Nanobody mutations against a DUF1971 domain-containing protein

The target is a DUF1971 domain-containing protein from uncultured Tateyamaria sp.: MPATRSLPNGVEKYAESPLFAAGKVPESLQKSHSTKSGTYARLVVTAGQVQYFLVGESTRVATINVGDTFVILPMEKHFVQVTDDAEFYLEFCR

Starting nanobody, numbered sequentially along the chain: QVQLVETGGGLVQPGGSLRLSCTASGFTDDPALMTWYRQAPGKQRELVAVIITVFDATNYTDSVRGRFTISRDNTKNMVYLQMNSLKPEDTAVYYCNVNNTDSWGQGTQVTVSS

Predicted complex (target, then binder):
Amino acid sequence: MPATRSLPNGVEKYAESPLFAAGKVPESLQKSHSTKSGTYARLVVTAGQVQYFLVGESTRVATINVGDTFVILPMEKHFVQVTDDAEFYLEFCR
Amino acid sequence: QVQLVETGGGLVQPGGSLRLSCTASGFTDDPALMTWYRQAPGKQRELVAVIITVFDATNYTDSVRGRFTISRDNTKNMVYLQMNSLKPEDTAVYYCNVNNTDSWGQGTQVTVSS
């Protein structure tokens, strides 16, 4: 888990997604993609586990459990995979 | 102040189609996501469709997948819901939302009846 991933001072939630359950996660989130410039996201797991795959020179993996706070940085190329019992939502921040 | 106006509802026979529109105003920046919800009498409001603009992703509740399509205008002020193959269980007041906030419009009534 990238432990240095925190929101900058003054960056606050301005939107949140609906809850996504396993089998109902948008397919595009499960393929390599990135956020727009200037937008942070927080991945919030409410059941099961979500794996966050950071795409770069090598692919790094973070496992996000219930109760974890995970920050997705702007323009970061990534995708997610989830366990069969996973539920999560996204908080968008700027 | 965010304002949401839903239009395009009406009475239609089963198997018919409707296109709902939502005008969102009062935003200063591009939205992170846009949603459609619906509420039938005596039931809780339920998610129908979502566009997550920051990921260019869409999703649908199972009961409408393959029949409904959410889309947006490139100007970012409009969101649409194309509803095909309508069924009586789709009868509800439909609401849009931007950024999933507590701000709601009056909604637009969709009634599917023979």
């Amino acid at each position: 888990m990238p432990a240095t991933r925190s929101l900058p001072n003054g960056v606050e939630k301005y939107a949140e997604s609906p809850l996504f359950a396993a089998g109902k996660v948008p397919e595009s989130l499960q393929k390599s993609h990135s956020t727009k410039s200037g937008t942070y996201a927080r991945l919030v797991v409410t059941a099961g586990q979500v794996q966050y795959f950071l795409v770069g020179e090598s692919t790094r993996v973070a496992t996000i459990n219930v109760g974890d706070t995970f920050v997705i940085l702007p323009m970061e190329k990534h995708f997610v995979q989830v366990t069969d019992d996973a539920e999560f939502y996204l908080e968008f921040c700027r | 102040q965010v304002q949401l106006v839903e239009t395009g509802g009406g009475l239609v026979q089963p198997g018919g189609s409707l296109r709902l529109s939502c005008t969102a105003s009062g935003f200063t920046d591009d939205p992170a996501l846009m949603t459609w919800y619906r509420q039938a009498p005596g039931k809780q409001r339920e998610l129908v469709a979502v566009i997550i603009t920051v990921f260019d992703a869409t999703n649908y509740t199972d009961s409408v997948r393959g029949r409904f399509t959410i889309s947006r205008d490139n100007t970012k002020n409009m969101v649409y819901l194309q509803m095909n193959s309508l069924k009586p269980e789709d009868t509800a007041v439909y609401y849009c939302n931007v950024n999933n906030t507590d701000s709601w419009g009056q909604g637009t009534q969709v009634t599917v009846s023979s």

All structures and binding outcomes here are computational predictions, and none has been measured.

The first candidate carries Asn59Asp in CDR2, where the asparagine rests against target Pro26 and hydrogen bonds to the backbone of target Lys24. For this variant, binding probably stays about the same. Aspartate keeps the Pro26 contact but loses the hydrogen bond, presumably because its side chain cannot donate one. The starting design remains the parent.

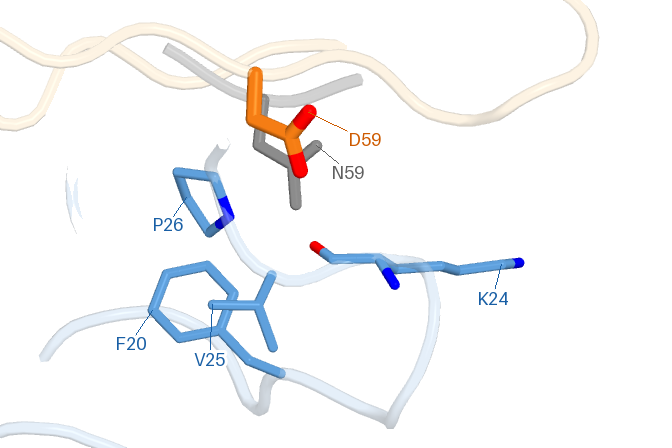
Asn59Asp near target Lys24 and Pro26, with the old side chain gray, the new one orange and target residues blue. The close-ups each come from a single predicted structure, whose polar contacts are dashed; the description keeps to bonds found in a majority of the models.

Ile52Trp changes a CDR2 residue that lies against target Phe20 and Phe92. Introduced into this binder, it is a predicted improvement for binding. Tryptophan keeps both contacts and reaches target Ser17, and its broad ring may cover this aromatic surface better. Elsewhere, binder Asp30, Asn99 and Asn100 gain hydrogen bonds to target Arg94, Glu16 and Ser17, respectively, while a few contacts lapse, including the bond from binder Asn59 to target Lys24. This candidate becomes the parent.

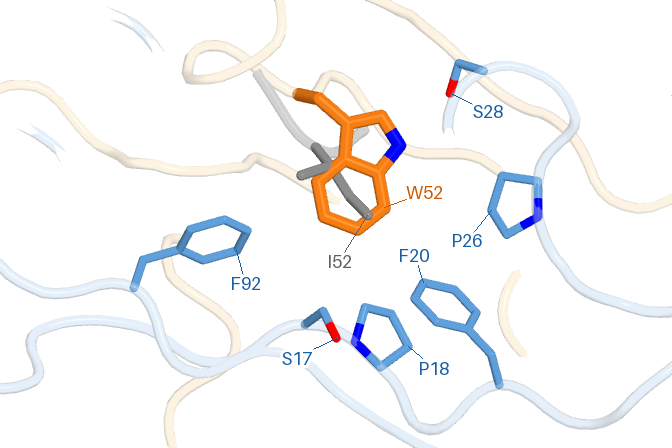
Ile52Trp among target Ser17, Phe20 and Phe92.

Leu33Pro replaces a CDR1 leucine that touches target Phe92. Predicted engagement of the target wanes sharply, and the binder cannot be placed with confidence. Proline restricts the backbone and lacks an amide hydrogen, so it may distort the loop as well as shorten its reach.

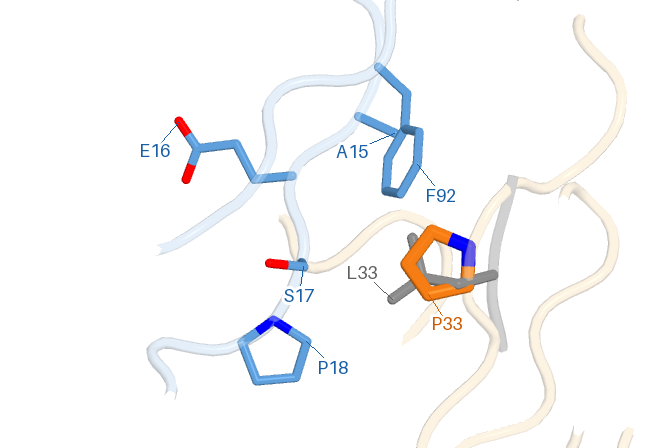
Leu33Pro beside target Glu16, Ser17 and Phe92.

The next candidate is Thr53Leu/Asn99Val/Asn100Lys. In the parent, the Thr53 backbone bonds to target Lys36, Asn99 touches target Ala15 and pairs backbones with Glu16, and Asn100 meets target Glu16 and the Ser17 backbone. Binding probably deteriorates greatly, and no reliable complex emerges. Disturbing CDR3 along the target strand is a possible cause, but the mutations cannot be judged separately.

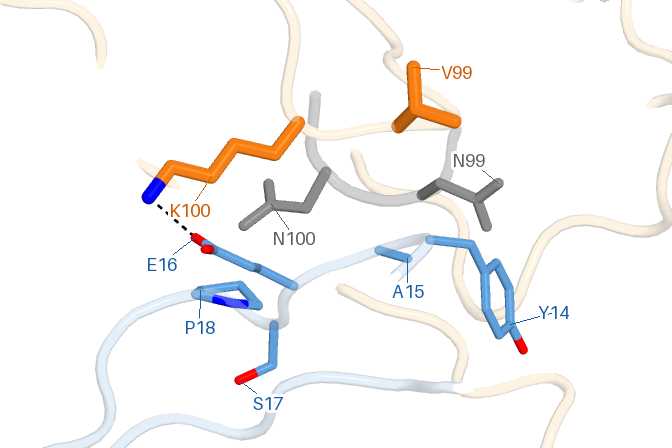
Asn99Val and Asn100Lys along target Ala15, Glu16 and Ser17.

Leu33Ile/Val54Ser/Asn59Lys alters both CDR1 and CDR2. Leu33 and Val54 touch target Phe92, Val54 also meets target Thr39 and the Lys36 backbone, and Asn59 now lies on target Pro26 and hydrogen bonds to Glu27 and Ser28. Together the mutations are a major predicted setback, leaving the binding position uncertain. Reduced hydrophobic cover of Phe92 or lost loop bonds could be responsible.

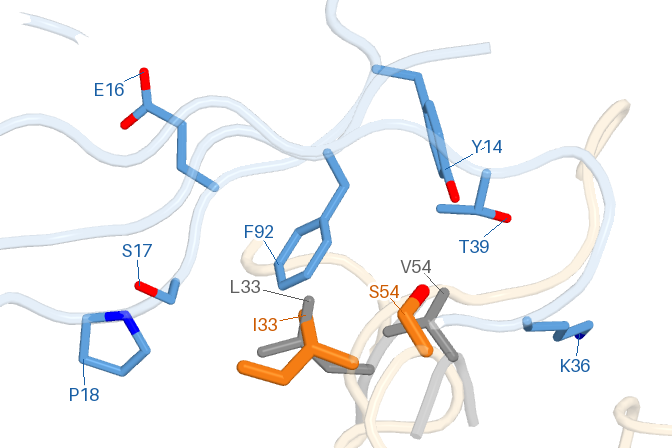
Leu33Ile and Val54Ser near target Lys36, Thr39 and Phe92.

Asn59Asp is tried on the Trp52 parent, whose asparagine contacts target Pro26, Glu27 and Ser28. Modelled engagement intensifies greatly. Aspartate sits against Pro26 and Ser28, hydrogen bonding to the Glu27 and Ser28 backbone and the Ser28 side chain, while the backbone of binder Thr58 also bonds to that serine. A carboxylate suits the exposed amides at the start of a helix. Since the same mutation was neutral earlier, Trp52 probably helps position it there. This candidate is the new parent.

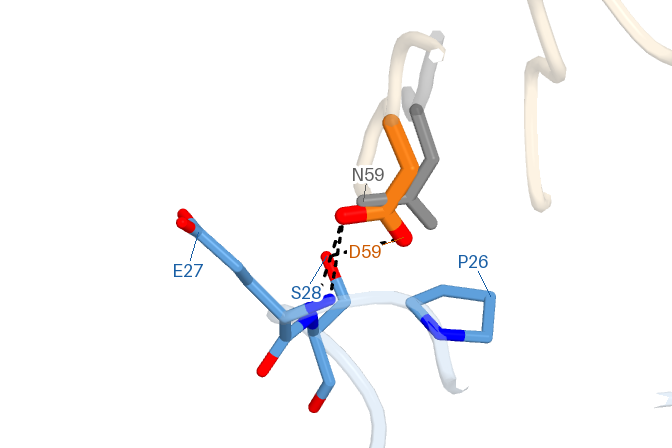
Asn59Asp beside target Pro26, Glu27 and Ser28.

In Val54Thr/Phe55Gly/Asn100Arg, the outgoing valine contacts target Lys36, Thr39 and Phe92, and the asparagine target Glu16 and Ser17. The phenylalanine nestles among target Leu29, His33, Ser34, Thr35, Leu90 and Phe92. Binding probably deteriorates severely, with no dependable pose. Removing the ring from that pocket is a plausible cause, though it is never tested alone.

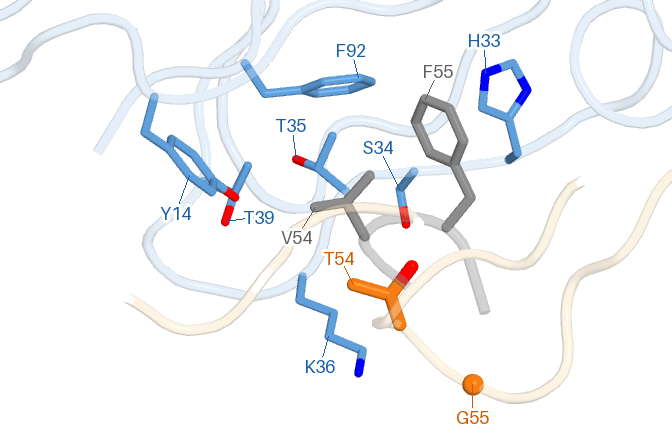
Val54Thr and Phe55Gly, laid onto the earlier design's pose, near target His33, Thr35 and Phe92.

Asp30Met/Val54Thr/Thr58Ile changes the same valine, along with Asp30, which forms a salt bridge and a backbone hydrogen bond with target Arg94, and Thr58, whose backbone bonds to target Ser28. The combination is predicted to be roughly neutral. Thr54 keeps the valine's contacts, Met30 retains only the backbone bond, and Ile58 just grazes Ser28. Binder Asp56 gains a salt bridge to target Lys36, while binder Phe55 loses some packing. Gains and losses may cancel, and the parent stays.

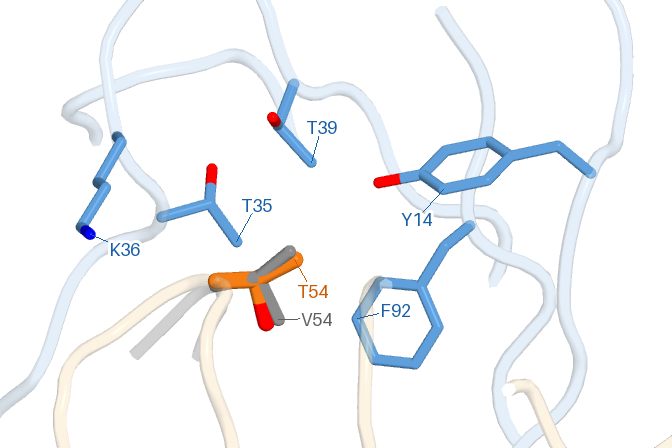
Val54Thr beside target Lys36, Thr39 and Phe92.

Val54Pro/Asn99Tyr/Asn100Leu replaces residues that hydrogen bond to the target backbone at Lys36, Glu16 and Ser17, respectively. Computed engagement falls steeply, and the model settles on no clear arrangement. Proline cannot donate a backbone hydrogen bond and leucine has no polar side chain, but the tyrosine may contribute too.

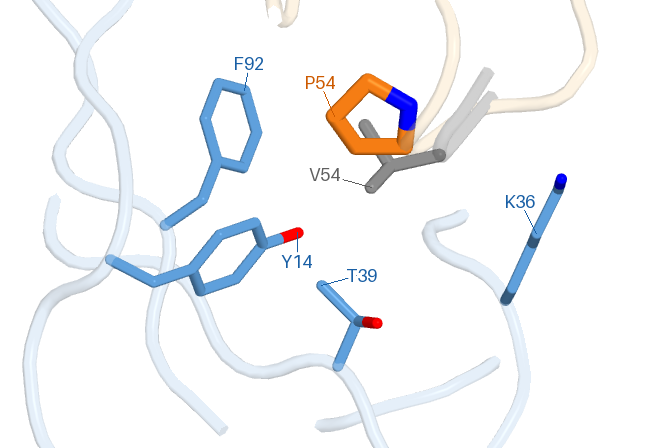
Val54Pro near target Tyr14, Lys36, Thr39 and Phe92.

Thr53Pro/Ala57Leu/Asp59Ser lies wholly in CDR2. Thr53 and Ala57 only brush target Lys36 and Ser28, respectively, whereas Asp59 bonds to target Glu27 and Ser28. Binding probably deteriorates. Pro53 makes a backbone bond to Lys36 and Leu57 reaches target Ser28 and His33. Ser59 still touches target Pro26 and bonds to Ser28, but loses the bonds to the target backbone, which may outweigh those gains.

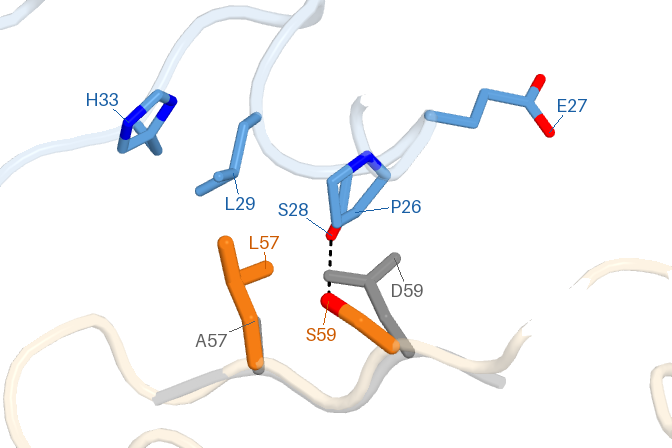
Ala57Leu and Asp59Ser near target Pro26, Ser28 and His33.

Asp59Tyr changes only the aspartate that bonds to target Glu27 and Ser28. In this binder it is a large predicted setback. Tyrosine lies against target Phe20 and Pro26 and bonds to the Lys24 backbone, which apparently cannot replace the carboxylate's hold on the helix.

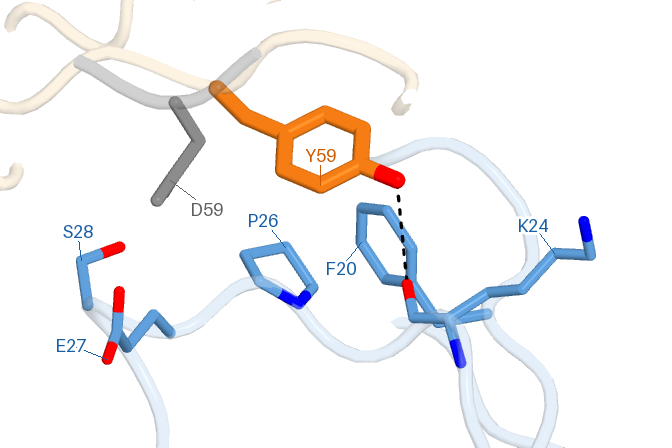
Asp59Tyr among target Phe20, Lys24, Pro26 and Ser28.

In Val50Leu/Thr53Ile/Asn100Gly, the valine has no consistent target contact, the threonine grazes target Lys36, and the asparagine touches target Glu16 and bonds to the Ser17 backbone. Predicted engagement intensifies. Leu50 reaches target Pro18, while Ile53 and Gly100 make only glancing contact. Binder Trp52 adds target Leu29 and Leu90, and binder Leu33 regains target Ser17, although binder Asp30 loses its salt bridge. Closer hydrophobic packing may explain the gain, but no single mutation can be credited. All three carry forward into the new parent.

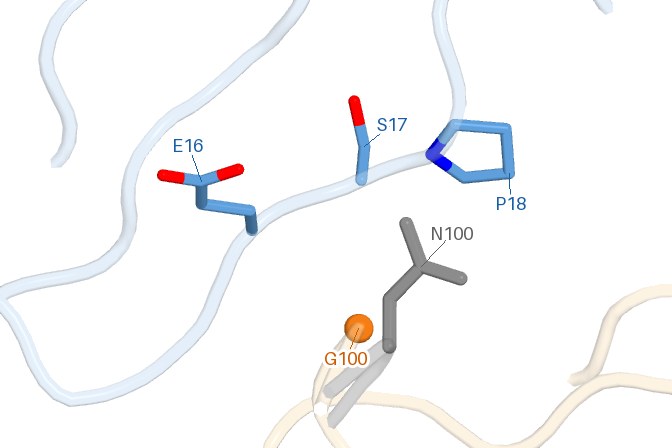
Asn100Gly beside target Glu16, Ser17 and Pro18.

Asn99Ile replaces the CDR3 residue that touches target Ala15 and pairs backbones with Glu16. Binding probably deteriorates markedly. Isoleucine keeps the Ala15 contact but not the hydrogen bond. Binder Leu47 and Leu50 leave target Pro18, and binder Leu33 leaves target Phe92, suggesting that the branched side chain shifts how the whole binder sits.

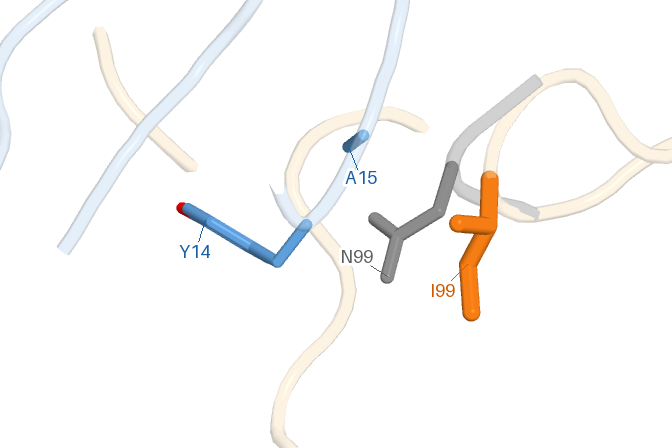
Asn99Ile next to target Tyr14 and Ala15.

Asp59Tyr is tested on the current parent, where the aspartate still contacts target Pro26, Glu27 and Ser28. The mutation is expected to be a severe setback. Tyrosine touches only Pro26, and a salt bridge from binder Arg65 to target Glu27 disappears. The bulky ring seems unable to reproduce the short-range hydrogen bonds in either background.

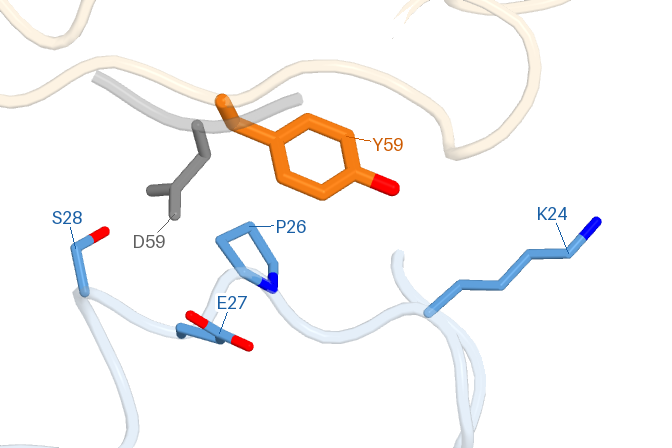
Asp59Tyr near target Pro26, Glu27 and Ser28.

Trp52Met replaces a ring that now spans target Ser17, Phe20, Leu29, Leu90 and Phe92 and hydrogen bonds to Ser28. Modelled engagement wanes greatly. Methionine keeps only Leu29, and binder Asp59 loses its hold on target Ser28, supporting the idea that the tryptophan helps seat the aspartate.

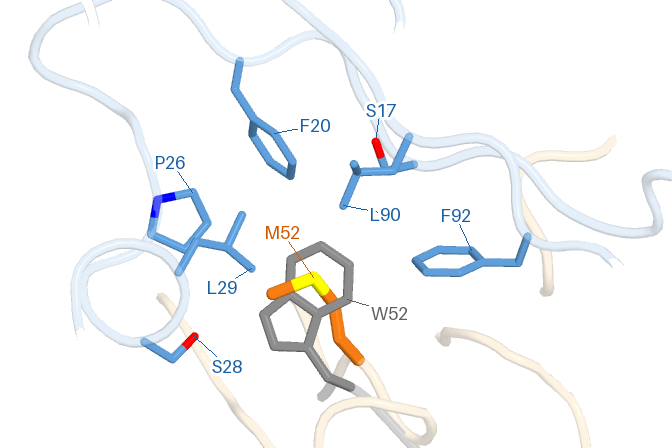
Trp52Met among target Phe20, Leu29, Leu90 and Phe92.

Asp59His puts an imidazole in place of the carboxylate bonded to target Glu27 and Ser28. For this variant, binding probably deteriorates. Histidine touches only target Pro26, and binder Arg65 loses its salt bridge. Polarity alone appears insufficient here.

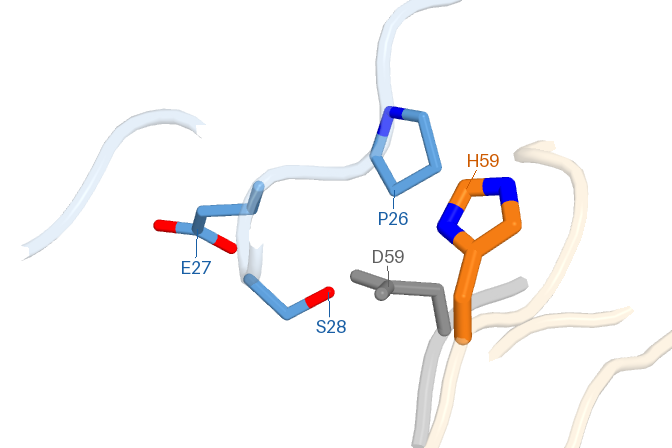
Asp59His beside target Pro26, Glu27 and Ser28.

Trp52Ile restores the starting residue where the tryptophan covers the target's Phe20, Leu29, Leu90 and Phe92. The reversion is a large computed setback. Isoleucine reaches only Phe92, binder Leu50 leaves target Pro18, and binder Asp59 loses its bonds to target Ser28. As with methionine, a smaller hydrophobic side chain seems unable to support the neighbouring contacts.

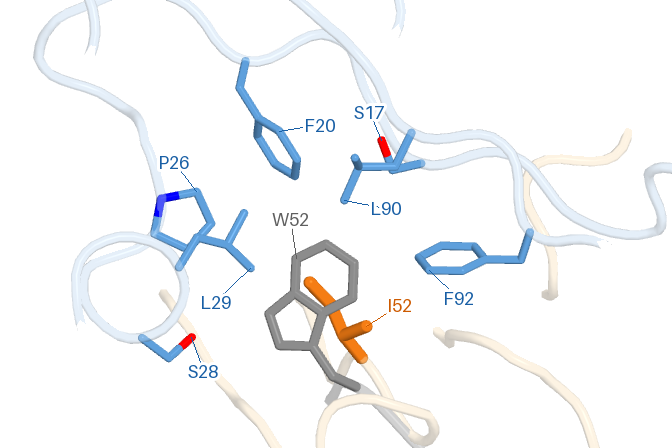
Trp52Ile among target Phe20, Ser28, Leu90 and Phe92.

Val54Met lengthens a residue that touches target Thr39 and Phe92 and pairs backbones with target Lys36. Predicted engagement drops sharply. Methionine keeps all of these contacts, so they do not explain the result.

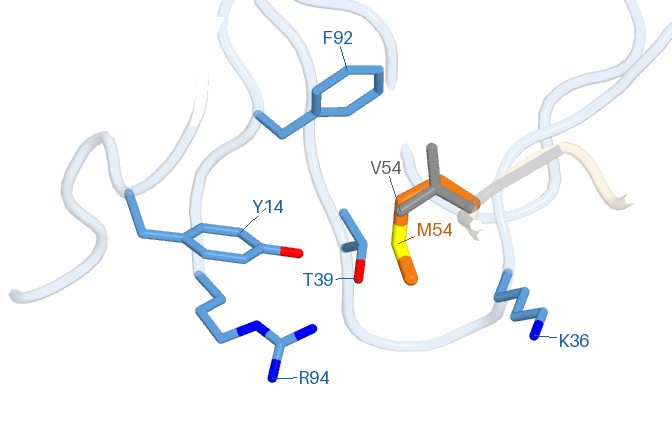
Val54Met near target Lys36, Thr39 and Phe92.

In Asp30Gln/Leu50Met/Asp59Met, Asp30 has a backbone bond to target Arg94, Leu50 rests on target Pro18, and Asp59 bonds to target Glu27 and Ser28. Binding probably deteriorates greatly. Gln30 and Met50 keep the old contacts, and Met50 adds target Phe20. Met59 touches only target Pro26, and binder Arg65 loses its salt bridge. The single mutations at position 59 suggest that losing the aspartate contributes, though this candidate does not isolate it.

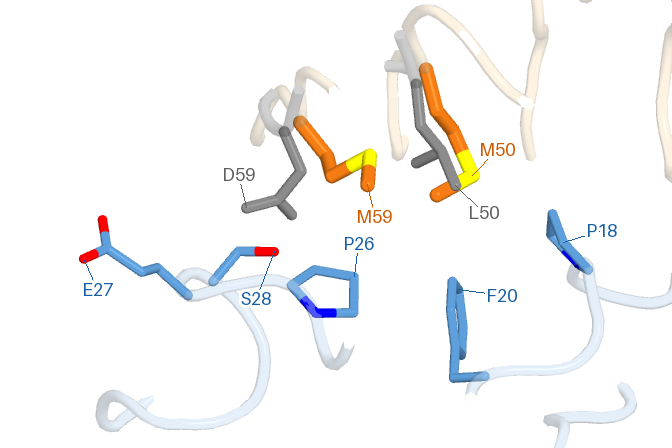
Leu50Met and Asp59Met near target Pro18, Phe20, Pro26 and Ser28.

The best design overall is Val50Leu/Ile52Trp/Thr53Ile/Asn59Asp/Asn100Gly, predicted to bind far better than the start and modelled with a confident interface: QVQLVETGGGLVQPGGSLRLSCTASGFTDDPALMTWYRQAPGKQRELVALIWIVFDATDYTDSVRGRFTISRDNTKNMVYLQMNSLKPEDTAVYYCNVNGTDSWGQGTQVTVSS

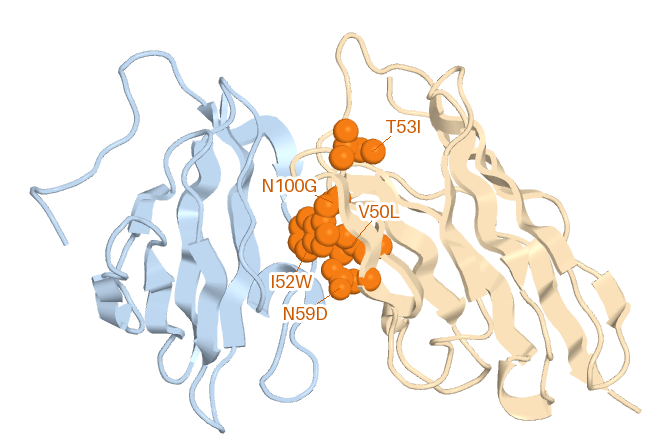
The final complex, with the target pale blue, the binder pale orange and side chains that differ from the start as orange spheres.

Against this target, the predictions favor an interface centred on CDR2. Binder position 52 calls for a large aromatic, with tryptophan covering target Phe20, Leu29, Leu90 and Phe92. Alongside it, position 59 calls for a short hydrogen bond acceptor, with aspartate capping the target helix at Glu27 and Ser28. Binder Phe55 fills the adjoining pocket, and position 54 suits a compact, branched residue: valine, or possibly threonine. Around this core, binder Leu47 and Leu50 cover target Pro18, Ala32 and Leu33 meet target Phe92, and Asn99 pairs backbones with target Glu16. Binder Asp29 and Arg65 add salt bridges to target Arg94 and Glu27, respectively.

Binder positions 30, 53, 58 and 100 appear more tolerant, although they change only in combinations. The predictions disfavor shrinking Trp52, replacing Asp59, and introducing proline at 33, methionine at 54 or isoleucine at 99. Removing the Phe55 ring also looks risky, on weaker evidence.